# Editing a minibinder against a DUF6285 protein

The target is a DUF6285 domain-containing protein from Burkholderiales.

Target sequence: MTTFVPNVELLLQAAVDYLDAELLSTLEGYHHFQLRICVNTLRIVAREMAQAPAFEQQEQERLQHLLGHAGSVAELNGELNDRIASNQLPLDAPGLAEHLRDTLRGALAINNPTWIARPLATL

Starting binder: DIEAELIEIAVLYIRLDARRAELLDALAGGPPPDDDDEFDDDAYEEAREFVRAILDAINEDEFDEYARQHEIPPEYTYLIRILIRARRRQ

The two are predicted to dock like this:
């Protein structure tokens, strides 16, 4: 006998899919708009649960390469901010623009993935 | 042009922060947004004009105080500061 236990992100997505596909169209007015916002919000949460751990690890790795030593994301972001505040980091520092772009892509993938399809110059 | 790319990145961060605030307000019983998933081109242009106004003023001290008071995320803060300093070097 094989036991399968879906991860919590898939369970959340399945529940939201029901609300979106089946319940939403049965509502009107205020509750229709509110459920649509709830569905959107829950889909953001599901994407964050699925994707944020990998994005945070990738962010940490890019920061460690950029700053030249190990540290937590919080520590490294604090140091990056300090180096920028002390005018030690030029606009064209190797890897800086790529790091900022990749961090933005992660935020978009979680919060508003359809915005990436727009013809935005940086993406 | 790397400056132009970084400006667009900063503008998108402002839009993401504003969108999150709009969703939270709607969930708390505020007015629902008209088009909750659509990209708002007018709001994007407003955010771009805000970033340009900061950069044109070259007012890092004023921006630092504003960012501190509003607890703006680090990605947004240091990106704007980088852009101000790039303008001063040119």

All structures and binding effects here are computed predictions, not measurements.

## L to V at position 6, F to A at position 39

Q: Is this mutant a downgrade from the starting binder?

A: Yes, a large predicted downgrade. Binder V6 keeps target L91 but loses A97, while A39 gives up the aromatic ring that lay against target W115 and R118. The pose shifts, and either loss of nonpolar bulk could be responsible.

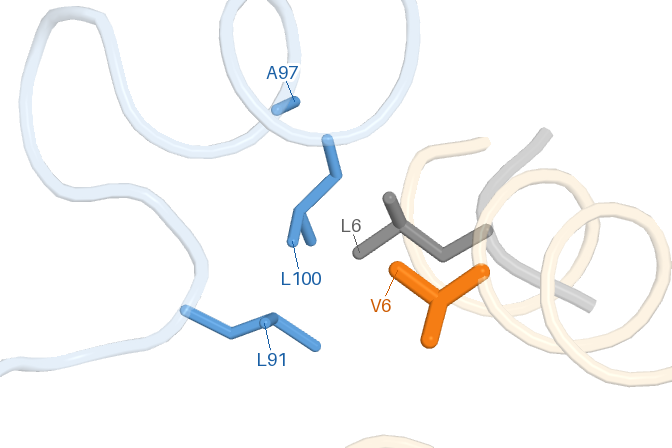
L to V at position 6 (old side chain gray, new orange) near target L91, A97 and L100 (blue). Throughout, dashed lines are the polar contacts of just the one model drawn; some don't hold up in repeat predictions, and the text doesn't count them.

## I to E at position 2, Y to T at position 78

Q: Does this mutant enhance binding?

A: No, it reduces predicted binding. Binder I2 rested on target L91 and A97, a nonpolar patch that probably disfavors glutamate, and E2 only grazes A97. In helix 4, binder T78 hydrogen-bonds to target N81 but loses L80, I84 and L100.

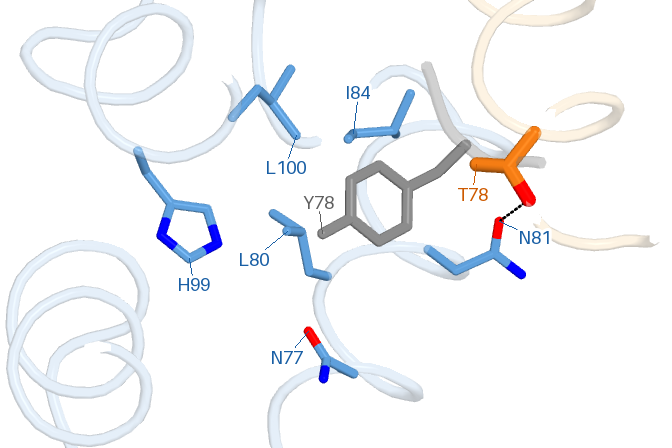
Y to T at position 78 near target L80, N81, I84 and L100.

## L to P at position 27, P to V at position 32

Q: How do these edits affect binding strength?

A: Predicted strength falls sharply. Binder L27 covered target I37, C38 and T41, and P32 met target F33. The mutant cannot be placed reliably, so its contacts are unknown, though proline may distort helix 1.

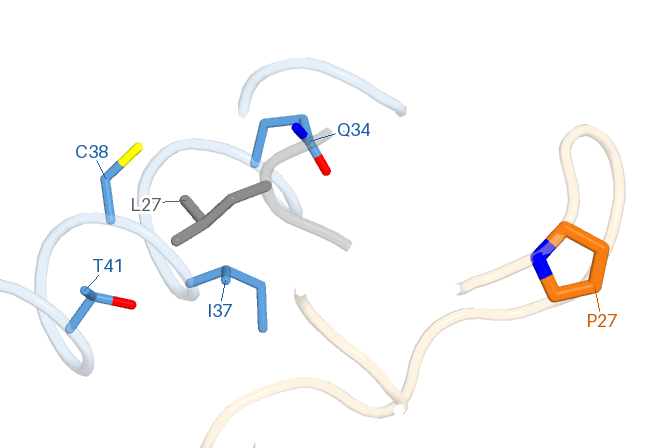
L to P at position 27, overlaid on the earlier pose, near target I37, C38 and T41.

## L to M at position 16, A to K at position 86

Q: Do these edits weaken or strengthen the binder's grip?

A: They strengthen the modelled grip, and both carry forward. In helix 1, binder M16 keeps target A107, L108 and W115 but drops N112. Binder K86 touches target L91, as alanine did. Elsewhere, the backbone of binder D37 gains a hydrogen bond to target W115, but the contacts single out neither edit.

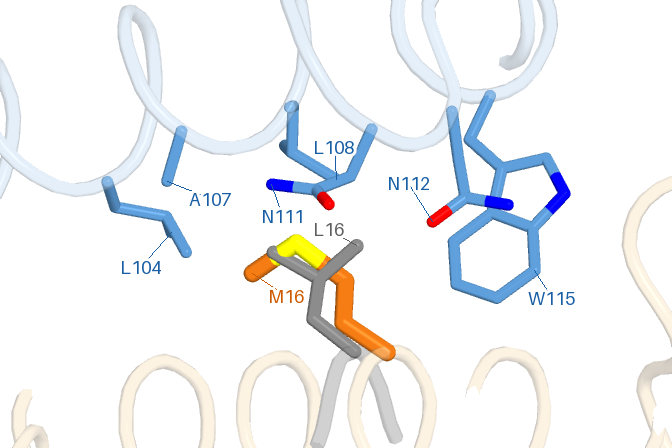
L to M at position 16 near target A107, L108 and W115.

## P to I at position 33, E to P at position 75

Q: True or false: these edits change binding very little from the best design so far.

A: True, in the prediction, and neither is kept. Binder I33 meets target I37 as proline did, preserving a nonpolar pairing. Binder position 75 has no stable contact before or after.

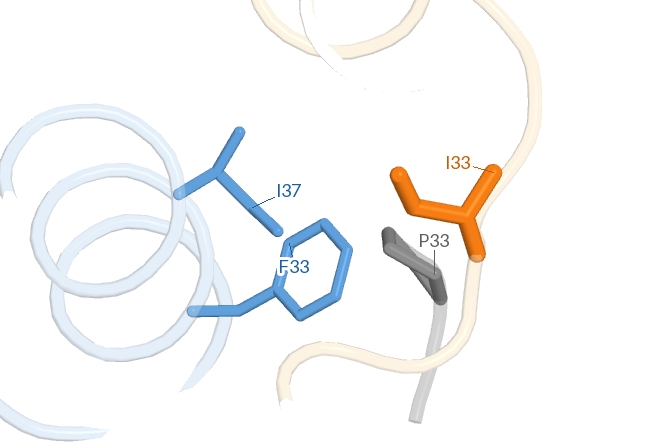
P to I at position 33 near target F33 and I37.

## R to K at position 85, R to Q at position 89

Q: Should I expect binding to change?

A: No, predicted binding stays about the same, and the edits are not kept. Binder K85 still touches target A85, without arginine's hydrogen bonds to the I84 and A85 backbone, which therefore seem dispensable. Binder Q89 preserves the hydrogen bond to target N87.

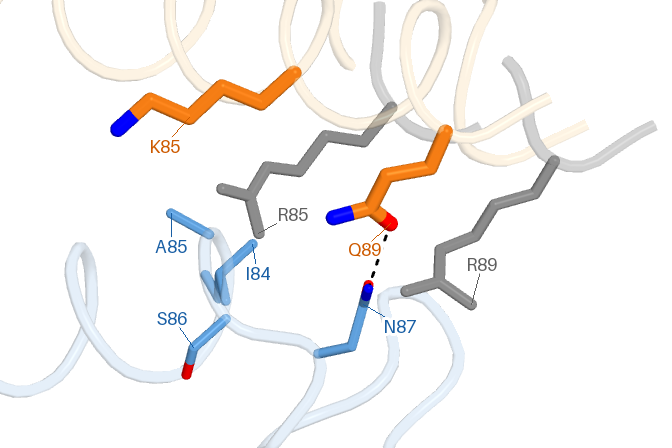
R to K at position 85 and R to Q at position 89 near target A85 and N87.

## E to L at position 38, Y to N at position 78

Q: Is this mutant a step down from the best design so far?

A: Yes, a large predicted step down. Binder L38 loses a faint contact with target W115, while the small, polar N78 leaves target L100 and only brushes N81. The pose shifts, and binder D37 and F39 lose loop contacts, which may matter more.

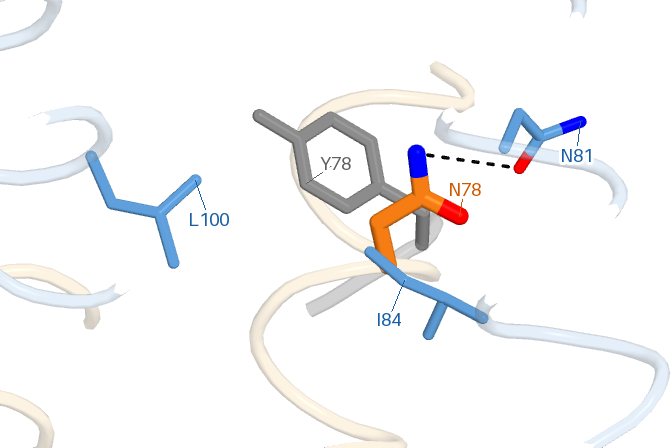
Y to N at position 78 near target N81, I84 and L100.

## I to T at position 9, I to V at position 82

Q: Does this mutant bind more tightly?

A: No, it is predicted to bind less tightly. Binder T9 keeps target L104 but loses L100 and R101, while V82 retains target I84 and L91. Threonine may be too small and polar for this patch, though neither edit is isolated.

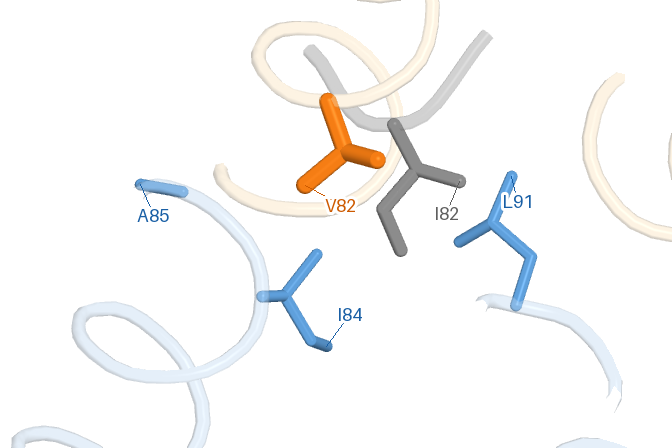
I to V at position 82 near target I84, A85 and L91.

## M to F at position 16, F to N at position 39

Q: What happens to binding strength?

A: Computed strength drops steeply. Binder F16 adds target L104, N111 and N112 but leaves W115. Binder N39 trades target W115 and R118 for a hydrogen bond to T114. The new contacts apparently cannot replace nonpolar cover on the tryptophan.

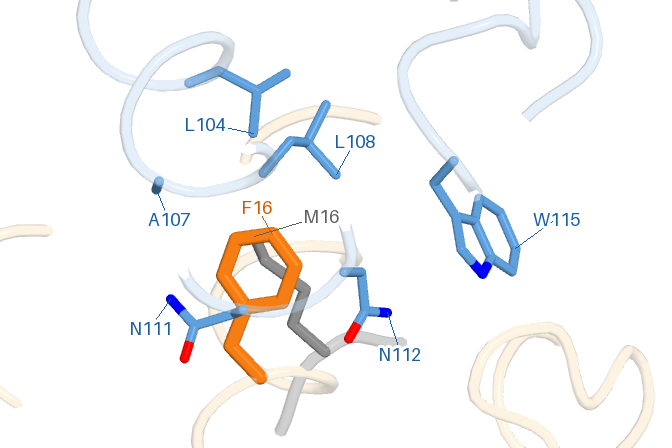
M to F at position 16 near target L104, N111, N112 and W115.

## I to V at position 2, K to R at position 86

Q: Does the grip loosen or tighten?

A: It is predicted to tighten, making this the best design so far. Binder V2 keeps target L91 and adds D92. Binder R86 still lies against target L91 and now hydrogen-bonds to N87 and the I84 backbone, plausibly because arginine offers more donor groups than lysine. Either edit may contribute.

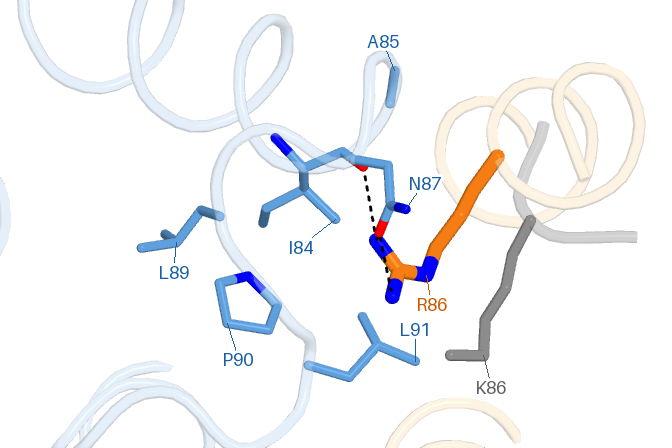
K to R at position 86, old binder overlaid on the new pose, near target I84, N87 and L91.

## E to P at position 75, I to V at position 82

Q: True or false: binding hardly changes.

A: False; predicted binding deteriorates. Binder position 75 still lacks a stable contact. The shorter V82 keeps target I84 but exchanges N81 and A85 for L91, and binder R86 loses its bond to target N87. Valine is the likelier cause, since P75 appeared in a neutral mutant.

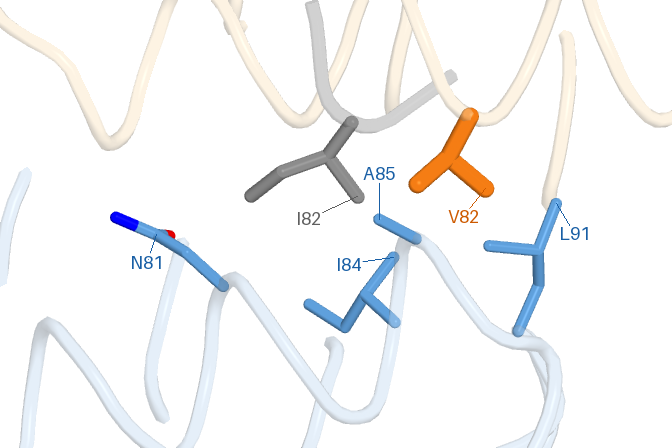
I to V at position 82 near target N81, I84, A85 and L91.

## V to Y at position 2, P to F at position 33, R to Y at position 85

Q: Will binding stay intact or change?

A: It is expected to worsen. Binder Y2 hydrogen-bonds to the target's L91 backbone, F33 keeps target I37, and Y85 bonds to target N87. However, the pose shifts and binder L6 loses target L91 and L100, perhaps to accommodate the rings.

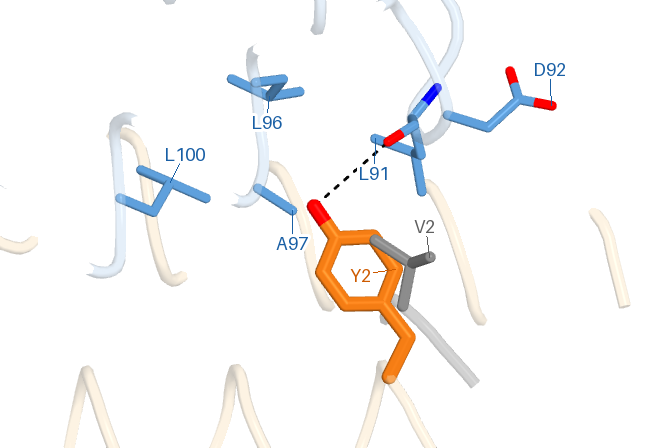
V to Y at position 2 near target L91, D92 and A97.

## I to V at position 82, R to M at position 86, R to A at position 89

Q: Should this mutant count as a downgrade?

A: Yes, a severe one in the prediction. Binder V82 again loses target N81 and A85. Binder M86 keeps target L91 without arginine's bonds to I84 and N87, and A89 lets go of target A85 and S86. Lost hydrogen bonding along helix 4 probably contributes.

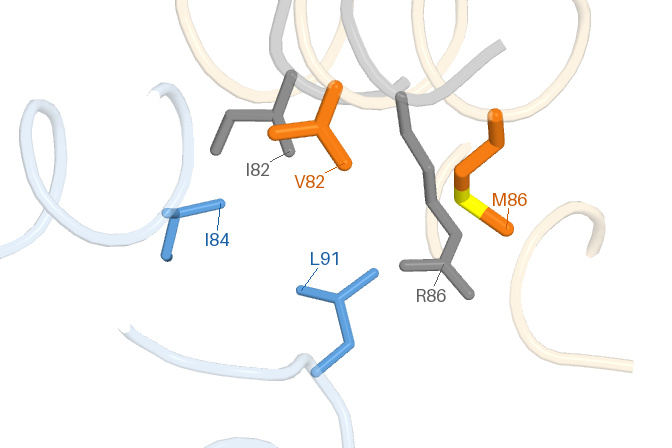
I to V at position 82 and R to M at position 86, old binder overlaid on the new pose, near target I84 and L91.

## D to T at position 36, R to Q at position 86

Q: Do these edits improve binding?

A: No, modelled binding declines. Binder T36 trades a salt bridge with target R36 for contacts with I37 and N40. Binder Q86 keeps target L91 but loses the hydrogen bonds, possibly for lack of reach. Either loss could matter.

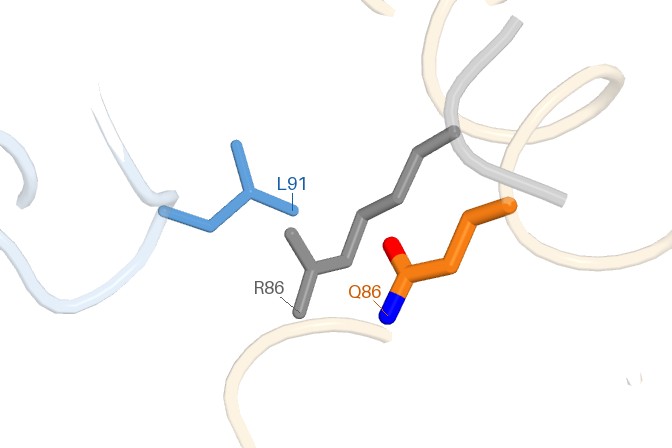
R to Q at position 86, old binder overlaid on the new pose, near target L91.

## E to F at position 5, Y to F at position 13

Q: What is the impact on binding strength?

A: Predicted strength decreases. Binder F5 touches target A97, R101 and L123 but cannot form glutamate's salt bridge with R101. Binder F13 keeps target L104 and adds A107. The missing charge pair is a plausible, unproven cause.

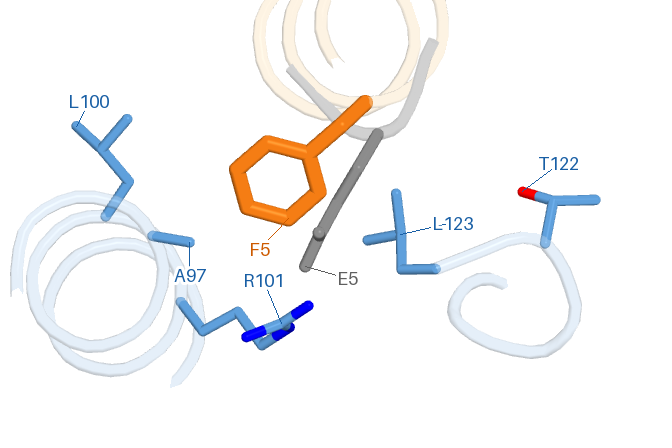
E to F at position 5 near target A97, R101 and L123.

## E to Y at position 8, R to W at position 15, P to Y at position 32

Q: Is this mutant's grip weaker or stronger?

A: Much weaker, as modelled. Binder Y8 adds target L120, W15 stays on target W115, and Y32 adds target G29 and Y30. Yet the pose shifts and binder V2, E5 and L12 lose contacts, suggesting that the added bulk unseats helix 1.

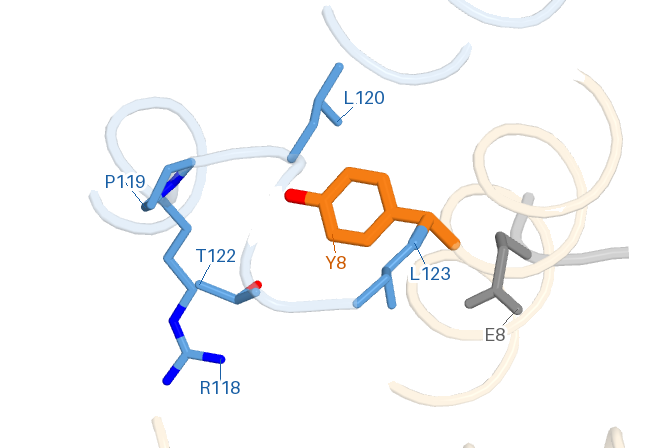
E to Y at position 8 near target L120 and L123.

## P to I at position 33, D to P at position 35, Y to T at position 78

Q: True or false: these edits make little difference.

A: False; predicted binding improves, and all three carry forward. Binder D35 had no stable contact, whereas P35 nestles against target F33 and R36 and bonds through its backbone to N40. Binder I33 keeps target I37, and T78 only skims target N81. Proline may steady the loop, where binder D37 gains contacts with target W115, but its effect is not isolated.

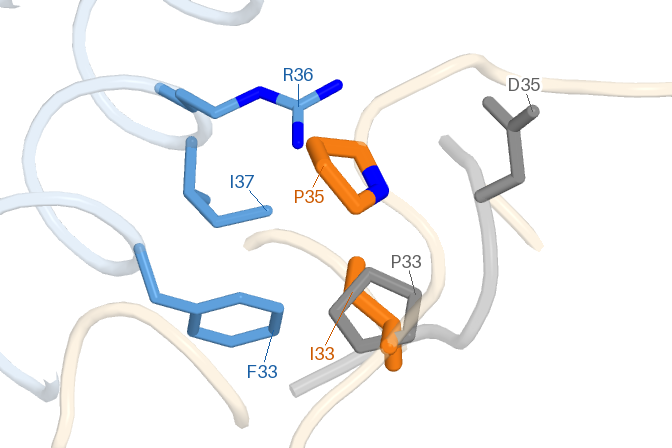
D to P at position 35 and P to I at position 33, old binder overlaid on the new pose, near target F33, R36 and I37.

## V to E at position 2, I to T at position 9, D to E at position 41

Q: Should I expect these edits to leave binding intact?

A: No, predicted binding becomes far worse. Binder E2 loses target L91 and D92, perhaps repelled by the aspartate, and T9 again loses target L100 and R101. Binder E41 preserves the salt bridge with target R118, so the polar edits in helix 1 are likelier causes.

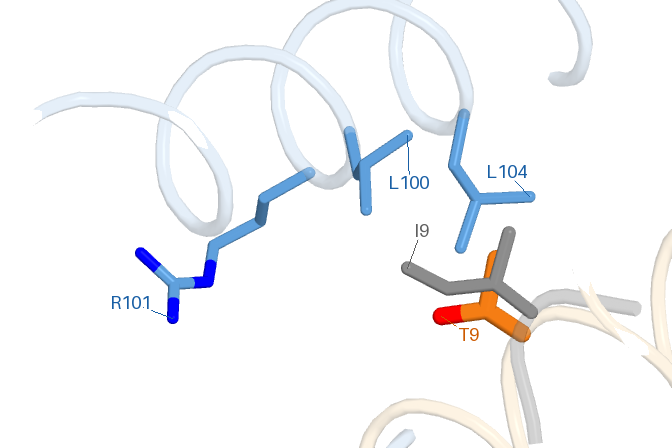
I to T at position 9 near target L100, R101 and L104.

## What this target wants

The overall best design is predicted to bind far better than the start. It carries the new residues V2, M16, I33, P35, T78 and R86.

Final sequence: DVEAELIEIAVLYIRMDARRAELLDALAGGPPIDPDDEFDDDAYEEAREFVRAILDAINEDEFDEYARQHEIPPEYTTLIRILIRRRRRQ

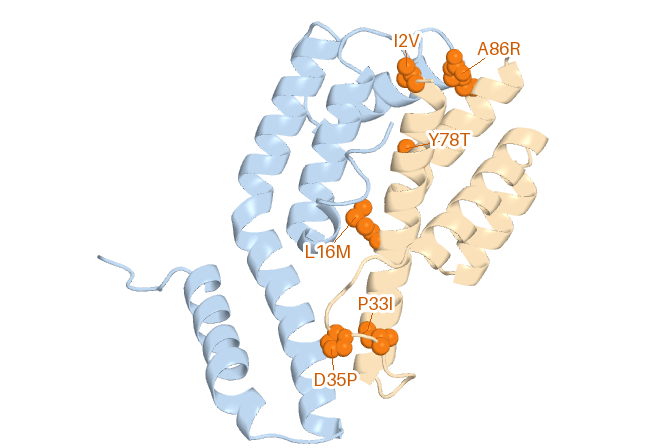
The final complex, target pale blue and binder pale orange, with side chains that differ from the start as orange spheres.

In helix 1, the predictions favor moderately sized nonpolar residues: binder V2, L6 and I9 along target L91, L100 and L104, M16 against target W115, and L27 against target I37. Acidic binder E5 complements target R101.

In the loop, they favor binder P35 beside target F33, aromatic F39 on target W115, and acids at binder positions 36 and 41 facing target R36 and R118. In helix 4, they favor binder I82 against target I84 and R86 hydrogen-bonding to target N87. Binder position 78 need not always be aromatic.

The predictions disfavor mutants with glutamate at binder position 2, threonine at 9, proline at 27, valine at 82, no ring at 39, or several added aromatics at once. Because edits always came in groups, these single-position preferences remain inferences.